Designing a minibinder against an Acinetobacter Suppressor of fused-like domain-containing protein

Target sequence: MKYTPEIQQICSVIVNTVISNDIFNDDCNLYYFEKENGTKRHQAVSTLRDDVNLHVIFSIPTNTRYIYITVSDGDANLIRQLFATLEDIEGHEQIGIGCVQLFDDTRLIENDVRGIILLPIITSDILNFLPTQLEINEVNYNFILVVFLSTKEYQQWETKGYDALIDYFIENEKDLVAFDLS

Starting binder: SNIRLVKKLYVENDDDDENGENDFTIILTKEGEDYIARVVKAGRLSTFTLIGRDEELALEFVDILVDAYKQ

Structure prediction before any mutation:
């Protein structure tokens, strides 16, 4: 009775993702922690390739409807913290596809990471087999892809909007797993 | 650090036992503050490290692993 069925199903989807795709090394760290106010957070980091620090990072929702997920060669602990921040913002703001969030963290600035944009999971060649939406016991869970934006990419979005940014990604063959955007 | 065996199970997955490639073993240990579930299937080791999770939650995760590796 400690686990909800939706958390079990999300974990099962993630485990099956890791074990059935040839690019994974079958290593996974599962984080569980509880805030002092009793709010619980579940996060996962699966190592795809140790030699280039490539990981899948995701959060399992506790009080939100989005499962934030990405594949990145960036520092996994930093990315887990950014996902926790997105969950906190979601409690107070409308979050969804096309949403852009800016961050002022020194570790992001070092890599020319100005912020993130939230995109459909189908955008990821690695993760596009995941369902976009899960309904368990009348609760909807939505996978949402977190994509890191360089300063130039943010400027495309700010001046020309979402569609232009997507065209810019395609034209420049954006590497969605690269964290260093400089 | 202290290492404690929590659960070990062997799962026969198929009738094809010439090489046992579909069979697997799951070993759950407590290592320090963490629980580690190791799965060995067809000579390949998969490691799932559970940080901050209690033993009851770790045992439920093993059930998830059994279902996932039976496919």
């Amino acid at each position: 009775m400690k686990y909800t069925p939706e958390i079990q199903q999300i974990c099962s989807v993630i485990v099956n993702t890791v074990i059935s795709n040839d690019i994974f090394n079958d290593d996974c760290n599962l984080y569980y922690f509880e805030k002092e106010n009793g709010t619980k957070r579940h996060q996962a980091v699966s190592t795809l390739r140790d030699d280039v620090n490539l990981h899948v990072i995701f959060s399992i929702p506790t009080n939100t409807r989005y499962i934030y997920i990405t594949v990145s060669d960036g520092d996994a602990n930093l990315i887990r913290q950014l996902f926790a921040t997105l969950e906190d913002i979601e409690g107070h703001e409308q979050i969804g596809i096309g949403c852009v969030q800016l961050f002022d963290d020194t570790r992001l600035i070092e890599n020319d990471v100005r912020g993130i944009i939230l995109l459909p999971i189908i955008t990821s060649d690695i993760l596009n087999f995941l369902p976009t939406q899960l309904e368990i016991n009348e609760v909807n869970y939505n996978f949402i892809l977190v994509v890191f934006l360089s300063t130039k990419e943010y400027q495309q979005w700010e001046t020309k909007g979402y569609d232009a940014l997507i065209d810019y990604f395609i034209e420049n063959e954006k590497d969605l797993v690269a964290f260093d955007l400089s | 650090s202290n290492i404690r065996l929590v659960k070990k199970l062997y799962v026969e997955n198929d009738d094809d036992d010439e090489n046992g490639e579909n069979d697997f073993t799951i070993i759950l240990t407590k290592e320090g503050e963490d629980y580690i579930a190791r799965v060995v299937k067809a000579g390949r080791l998969s490691t799932f490290t559970l940080i901050g999770r209690d033993e009851e939650l770790a045992l439920e995760f093993v059930d998830i692993l059994v279902d996932a590796y039976k496919q």

All structures and outcomes here are computed predictions, and none has been tested in the lab.

1. The first step, R53W in a binder loop, greatly improved the modelled interface. R53 had made no lasting contact with the target, whereas tryptophan packed against target Y3, L30 and Y32 and hydrogen-bonded to the L30 backbone. A broad, rigid ring probably suited this aromatic and aliphatic patch better than a flexible, charged chain did. Elsewhere, binder R44 gained a salt bridge to target D22 and packed on D26, though it also came near the like-charged R49. This variant became the template, the design on which later substitutions were made.

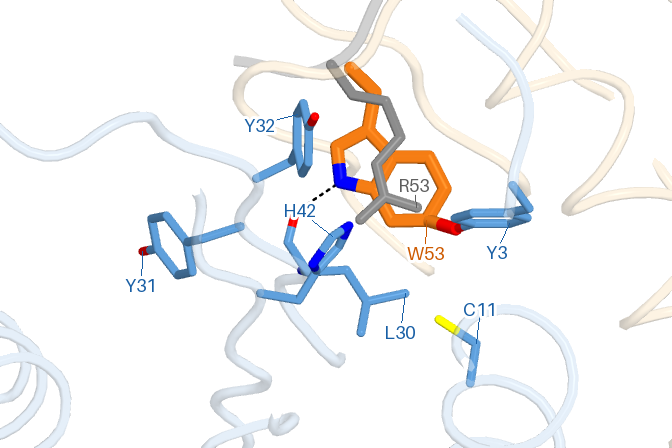
R53W, with the old side chain in gray, the new one in orange, and target residues including Y3, L30 and Y32 in blue. Dashes in these pictures mark polar contacts in a single prediction; the text goes by what most predictions agree on, which may be fewer bonds.

2. G52P, in the same loop, was expected to give a much weaker binder. Glycine and proline both only grazed target Y32, so the contacts do not explain the loss. The loop may need a backbone shape that glycine permits and proline does not.

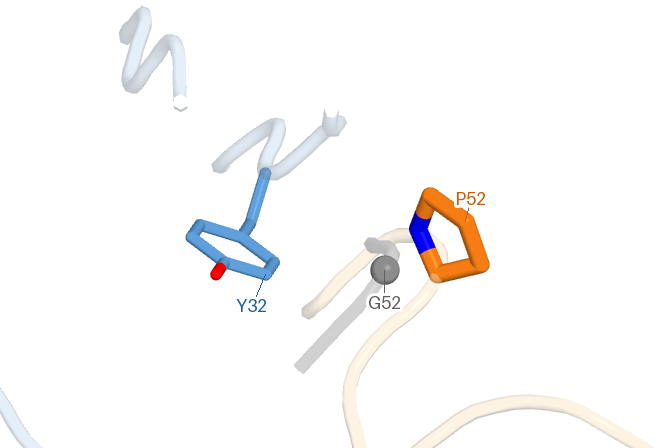
G52P beside target Y32.

3. With F48N, in the binder's fourth strand, the modelled interface deteriorated sharply. Phenylalanine had packed against target I19 and C28, while asparagine merely brushed V15, C28 and L30. The binder's helix was affected too: F61 lost target V15, and I64 exchanged Y3 and C11 for Q9. A small polar amide was probably a poor filler for this hydrophobic space.

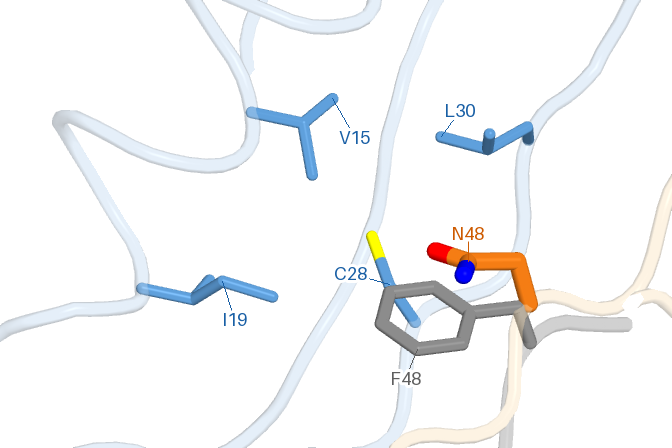
F48N among target V15, I19, C28 and L30.

4. S46E/E56Q, in the fourth strand and the helix respectively, was predicted to weaken binding considerably. S46 had only skimmed target D26, and glutamate pressed a second negative charge against it. Q56 lost the hydrogen bond that E56 had made to the target's M1 backbone, and binder R44 lost its salt bridge to D22 and its packing on D26. Repulsion was a plausible cause, though this step alone could not separate the substitutions.

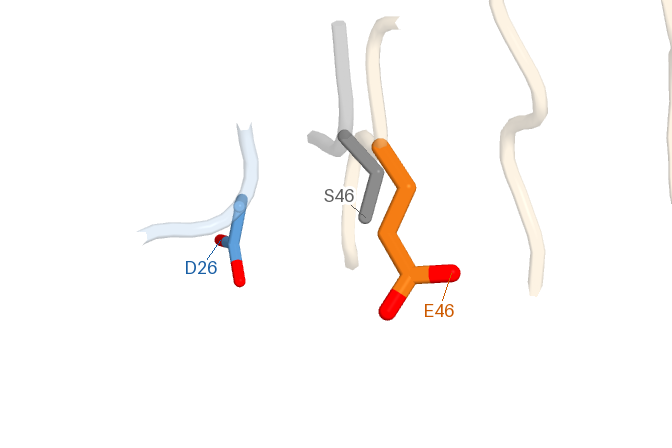
S46E next to target D26.

5. L65F, in the helix, made the modelled interface deteriorate. Leucine had lightly touched target V15, and phenylalanine packed on S12 instead. Binder W53 and L57 gained contacts with target Q8, but binder T47 lost its hydrogen bonds to D26 and D27. The larger ring may have shifted the binder, favoring the target's helix at the expense of the strand pairing.

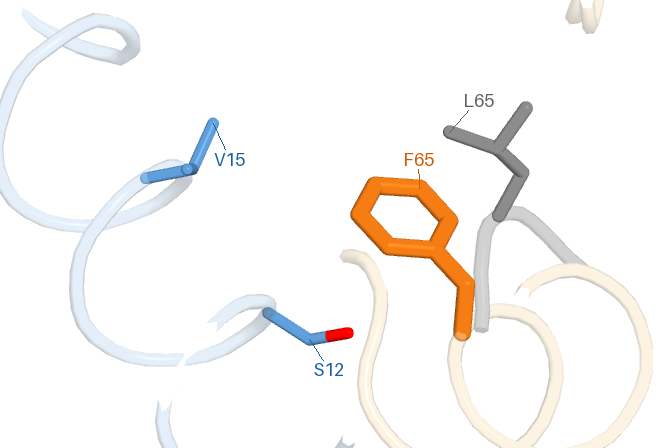
L65F with target S12 and V15.

6. R44Y/I51L, both in the fourth strand, was expected to be a far weaker binder. R44 had formed salt bridges with target D22 and D26, while tyrosine found no stable partner. L51 kept isoleucine's packing on target N29 and Y31 and its backbone hydrogen bonds to L30 and Y32. The contacts pointed to the lost charge pairing, but leucine also favors strands less than isoleucine does, and neither substitution was tried alone.

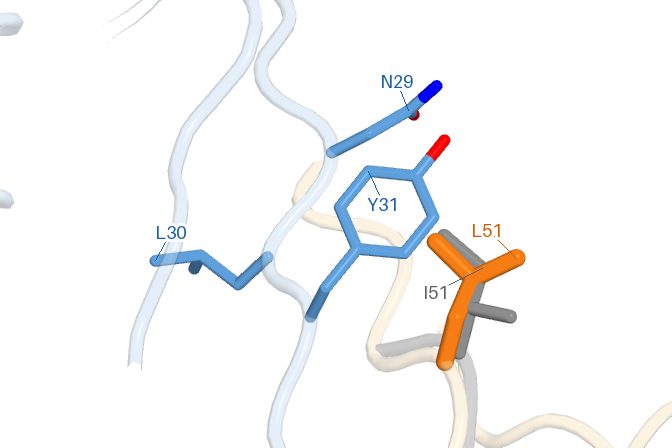
I51L against target N29, L30 and Y31.

7. The modelled interface deteriorated badly with F61Y, in the helix. Phenylalanine had rested on target V15 and L30; tyrosine kept L30 but traded V15 for Q8 and S12. Binder T47 lost its backbone bond to target D26, and I64 lost Y3. A hydroxyl at the tip of so long a side chain may have been hard to accommodate without moving the binder.

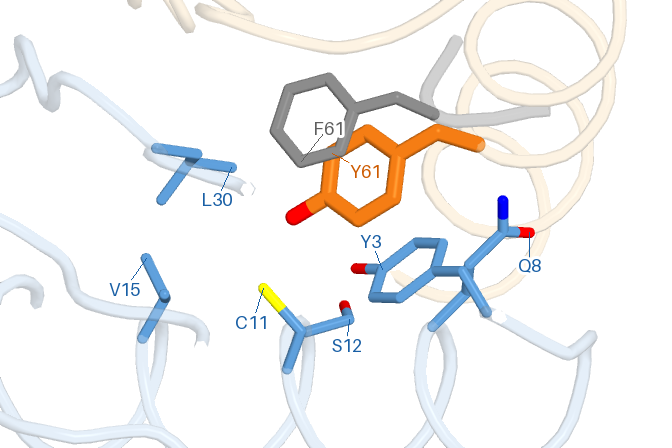
F61Y with target Q8, S12, V15 and L30.

8. F48L/D54F, in the fourth strand and the following loop, was predicted to bind far more weakly, and the binder could no longer be placed with confidence. In the template, F48 had packed on target I19 and C28, and D54 had hydrogen-bonded to the M1 backbone. Leucine offers less surface than phenylalanine, and a phenyl ring cannot replace aspartate's hydrogen bonding, so either substitution could have been responsible.

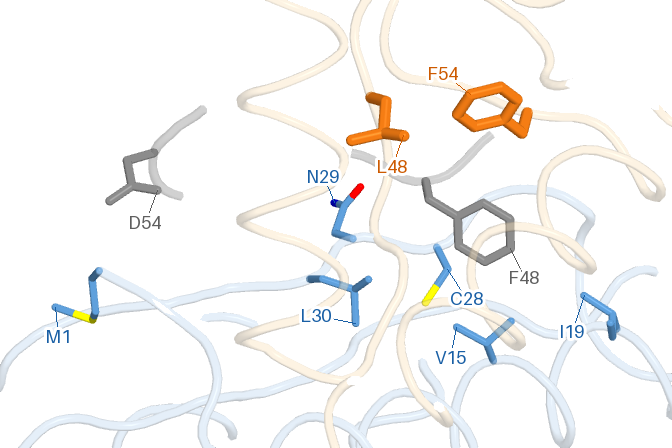
F48L/D54F laid onto the template's pose, near target M1, I19 and C28.

9. T49F/L57F, in the fourth strand and the helix, also brought a steep deterioration, with no reliable model of the complex. T49 had paired its backbone with target C28 and L30 and packed on N29, while L57 had leaned on Y3. One or both rings may have been too bulky, but there were no trustworthy new contacts to check.

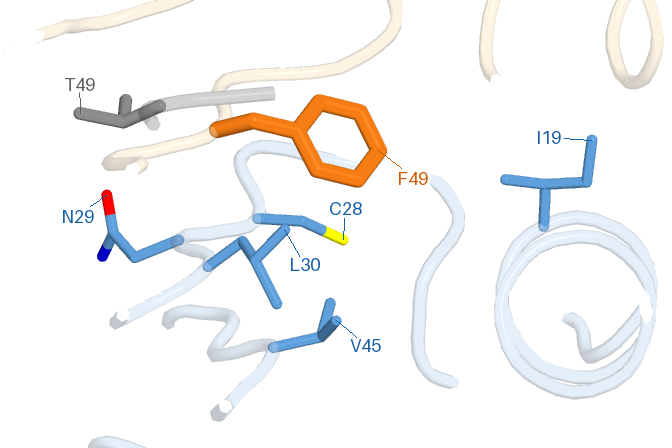
T49F near target C28, N29 and L30.

10. The helix pair L57Q/F61E was expected to bind much more weakly. Position 57 moved from target Y3 to Y32, and E61 made only glancing contact with Y3 and L30, where phenylalanine had packed on V15 and L30. Binder R44 and T47 also lost contacts around target D22 and D26. A negative charge beside a hydrophobic patch may have been costly, although its share could not be separated from that of L57Q.

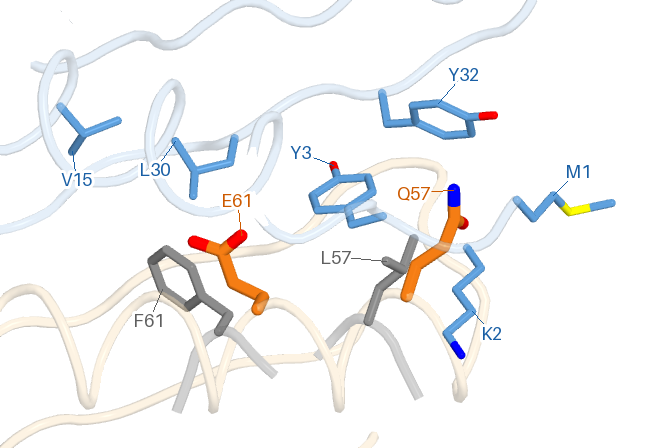
L57Q/F61E with target Y3, V15, L30 and Y32.

11. Under G52F/I64Q, in the loop and the helix, the modelled interface deteriorated severely and the binder's placement became uncertain. G52 had just reached target Y32, while I64 had nestled among Y3, Q8, C11 and S12. As with proline in step 2, the loop may have missed glycine's freedom, but making position 64 polar could equally have done the damage.

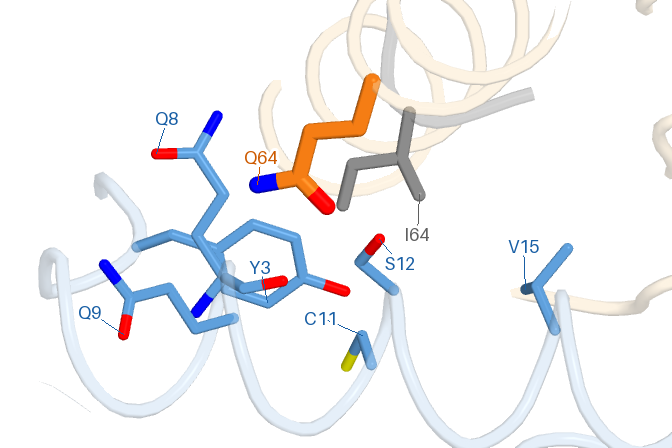
I64Q laid onto the template's pose, among target Y3, Q8, C11 and S12.

12. S46H/E56Q, in the fourth strand and the helix, improved the modelled interface. Histidine packed on target I19 and D26, where serine had only skimmed D26. Q56 gave up the hydrogen bond to target M1 for a faint contact, and binder R44 stopped packing on D26. Step 4 had the same template and also contained E56Q, so the gap between these outcomes came from position 46. A largely neutral ring apparently added packing without repelling D26. The effect of E56Q alone remained unknown, and both substitutions entered the template.

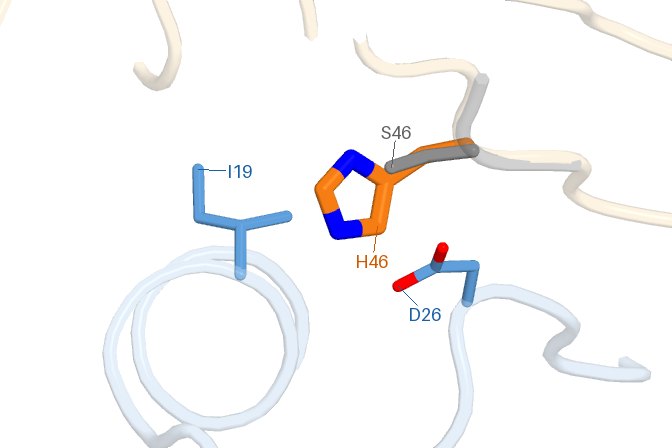
S46H against target I19 and D26.

13. W53F, back in the loop, was expected to make a stronger binder. Phenylalanine gave up tryptophan's packing on target Y3 and its hydrogen bond to L30, but kept packing on L30 and Y32 and reached Y31 and H42. Binder F48 also gained target L30, and F61 gained C11. Aromatic fit therefore seemed to matter more than the hydrogen bond, and F53 was carried forward.

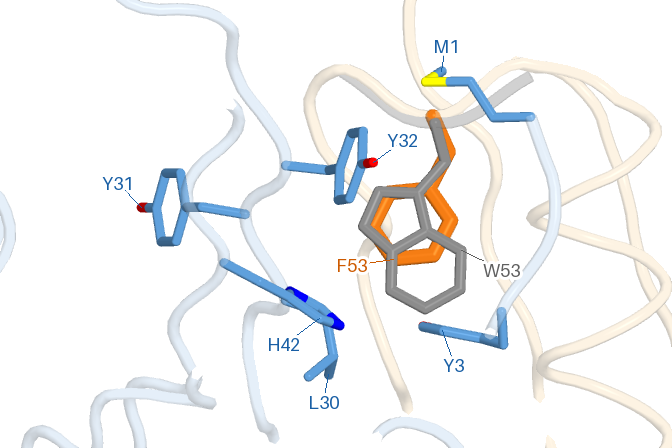
W53F with target Y3, L30, Y31, Y32 and H42.

14. L57M/A68V, both in the helix, left the modelled interface about as good as before. Methionine kept leucine's contacts with target Y3 and Y32, lost M1 and K2, and added H42. Valine packed on S12 and on V15, N16 and I19, which alanine had only brushed. Gains and losses may have cancelled, and the template was kept.

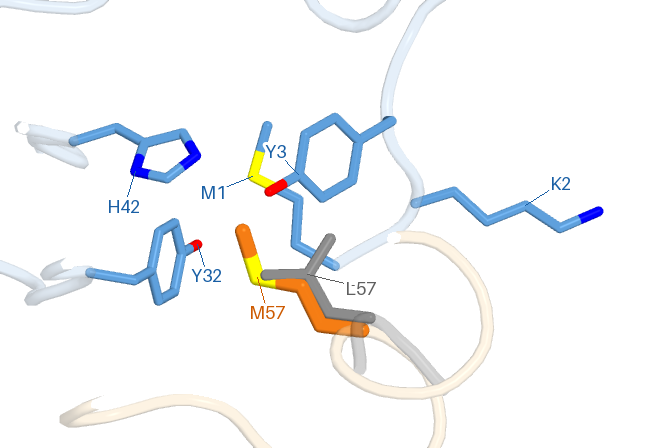
L57M with target M1, K2, Y3, Y32 and H42.

15. E60N/F61N, also in the helix, made little difference to predicted binding. N60 lost target K2 but preserved the packing on Y3 and the hydrogen bond to its backbone. N61 abandoned C11, V15 and L30 to pack on and hydrogen-bond with Y3. Binder F53 lost target H42, while L57 and Q71 gained hydrogen bonds to M1 and S12. These polar contacts may have offset the lost packing, so a ring at 61 was not indispensable. The template stayed unchanged.

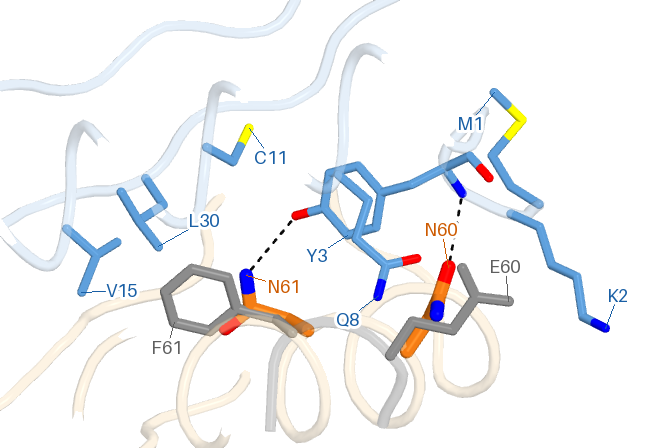
E60N/F61N with target K2, Y3, C11, V15 and L30.

The best design came from step 13 and differed from the start by S46H/R53F/E56Q. Its interface was modelled with confidence, and it was expected to be a much stronger binder than the starting design.

Final binder: SNIRLVKKLYVENDDDDENGENDFTIILTKEGEDYIARVVKAGRLHTFTLIGFDEQLALEFVDILVDAYKQ

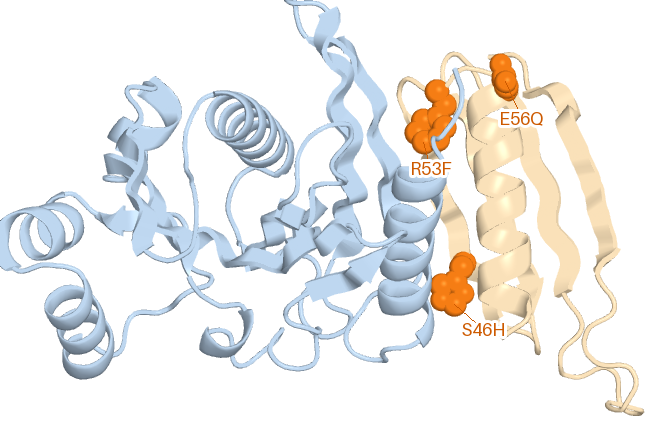
The final complex, with the target in pale blue, the binder in pale orange, and side chains that differ from the start as orange spheres.

For this target, the predictions favor a binder strand whose backbone, at T47, T49 and I51, pairs with the target from D26 to Y32. They favor an aromatic residue at binder position 53, with phenylalanine the best of those tried, and phenylalanine at 48 against target V15, C28 and L30. Near target D26, histidine suited position 46, and a positive charge at 44 appears worth keeping. On the binder's helix, hydrophobic L57, F61 and I64 covered the target's N-terminal residues and helix, although asparagine at 61 was tolerated alongside N60.

The predictions argue against a small polar residue at 48, proline at 52, tyrosine at 61, phenylalanine at 65 and an acid facing target D26. Phenylalanine at 49, 52, 54 or 57, glutamate at 61 and glutamine at 57 or 64 also appeared in poorer designs, but only in pairs, so their individual costs remain uncertain.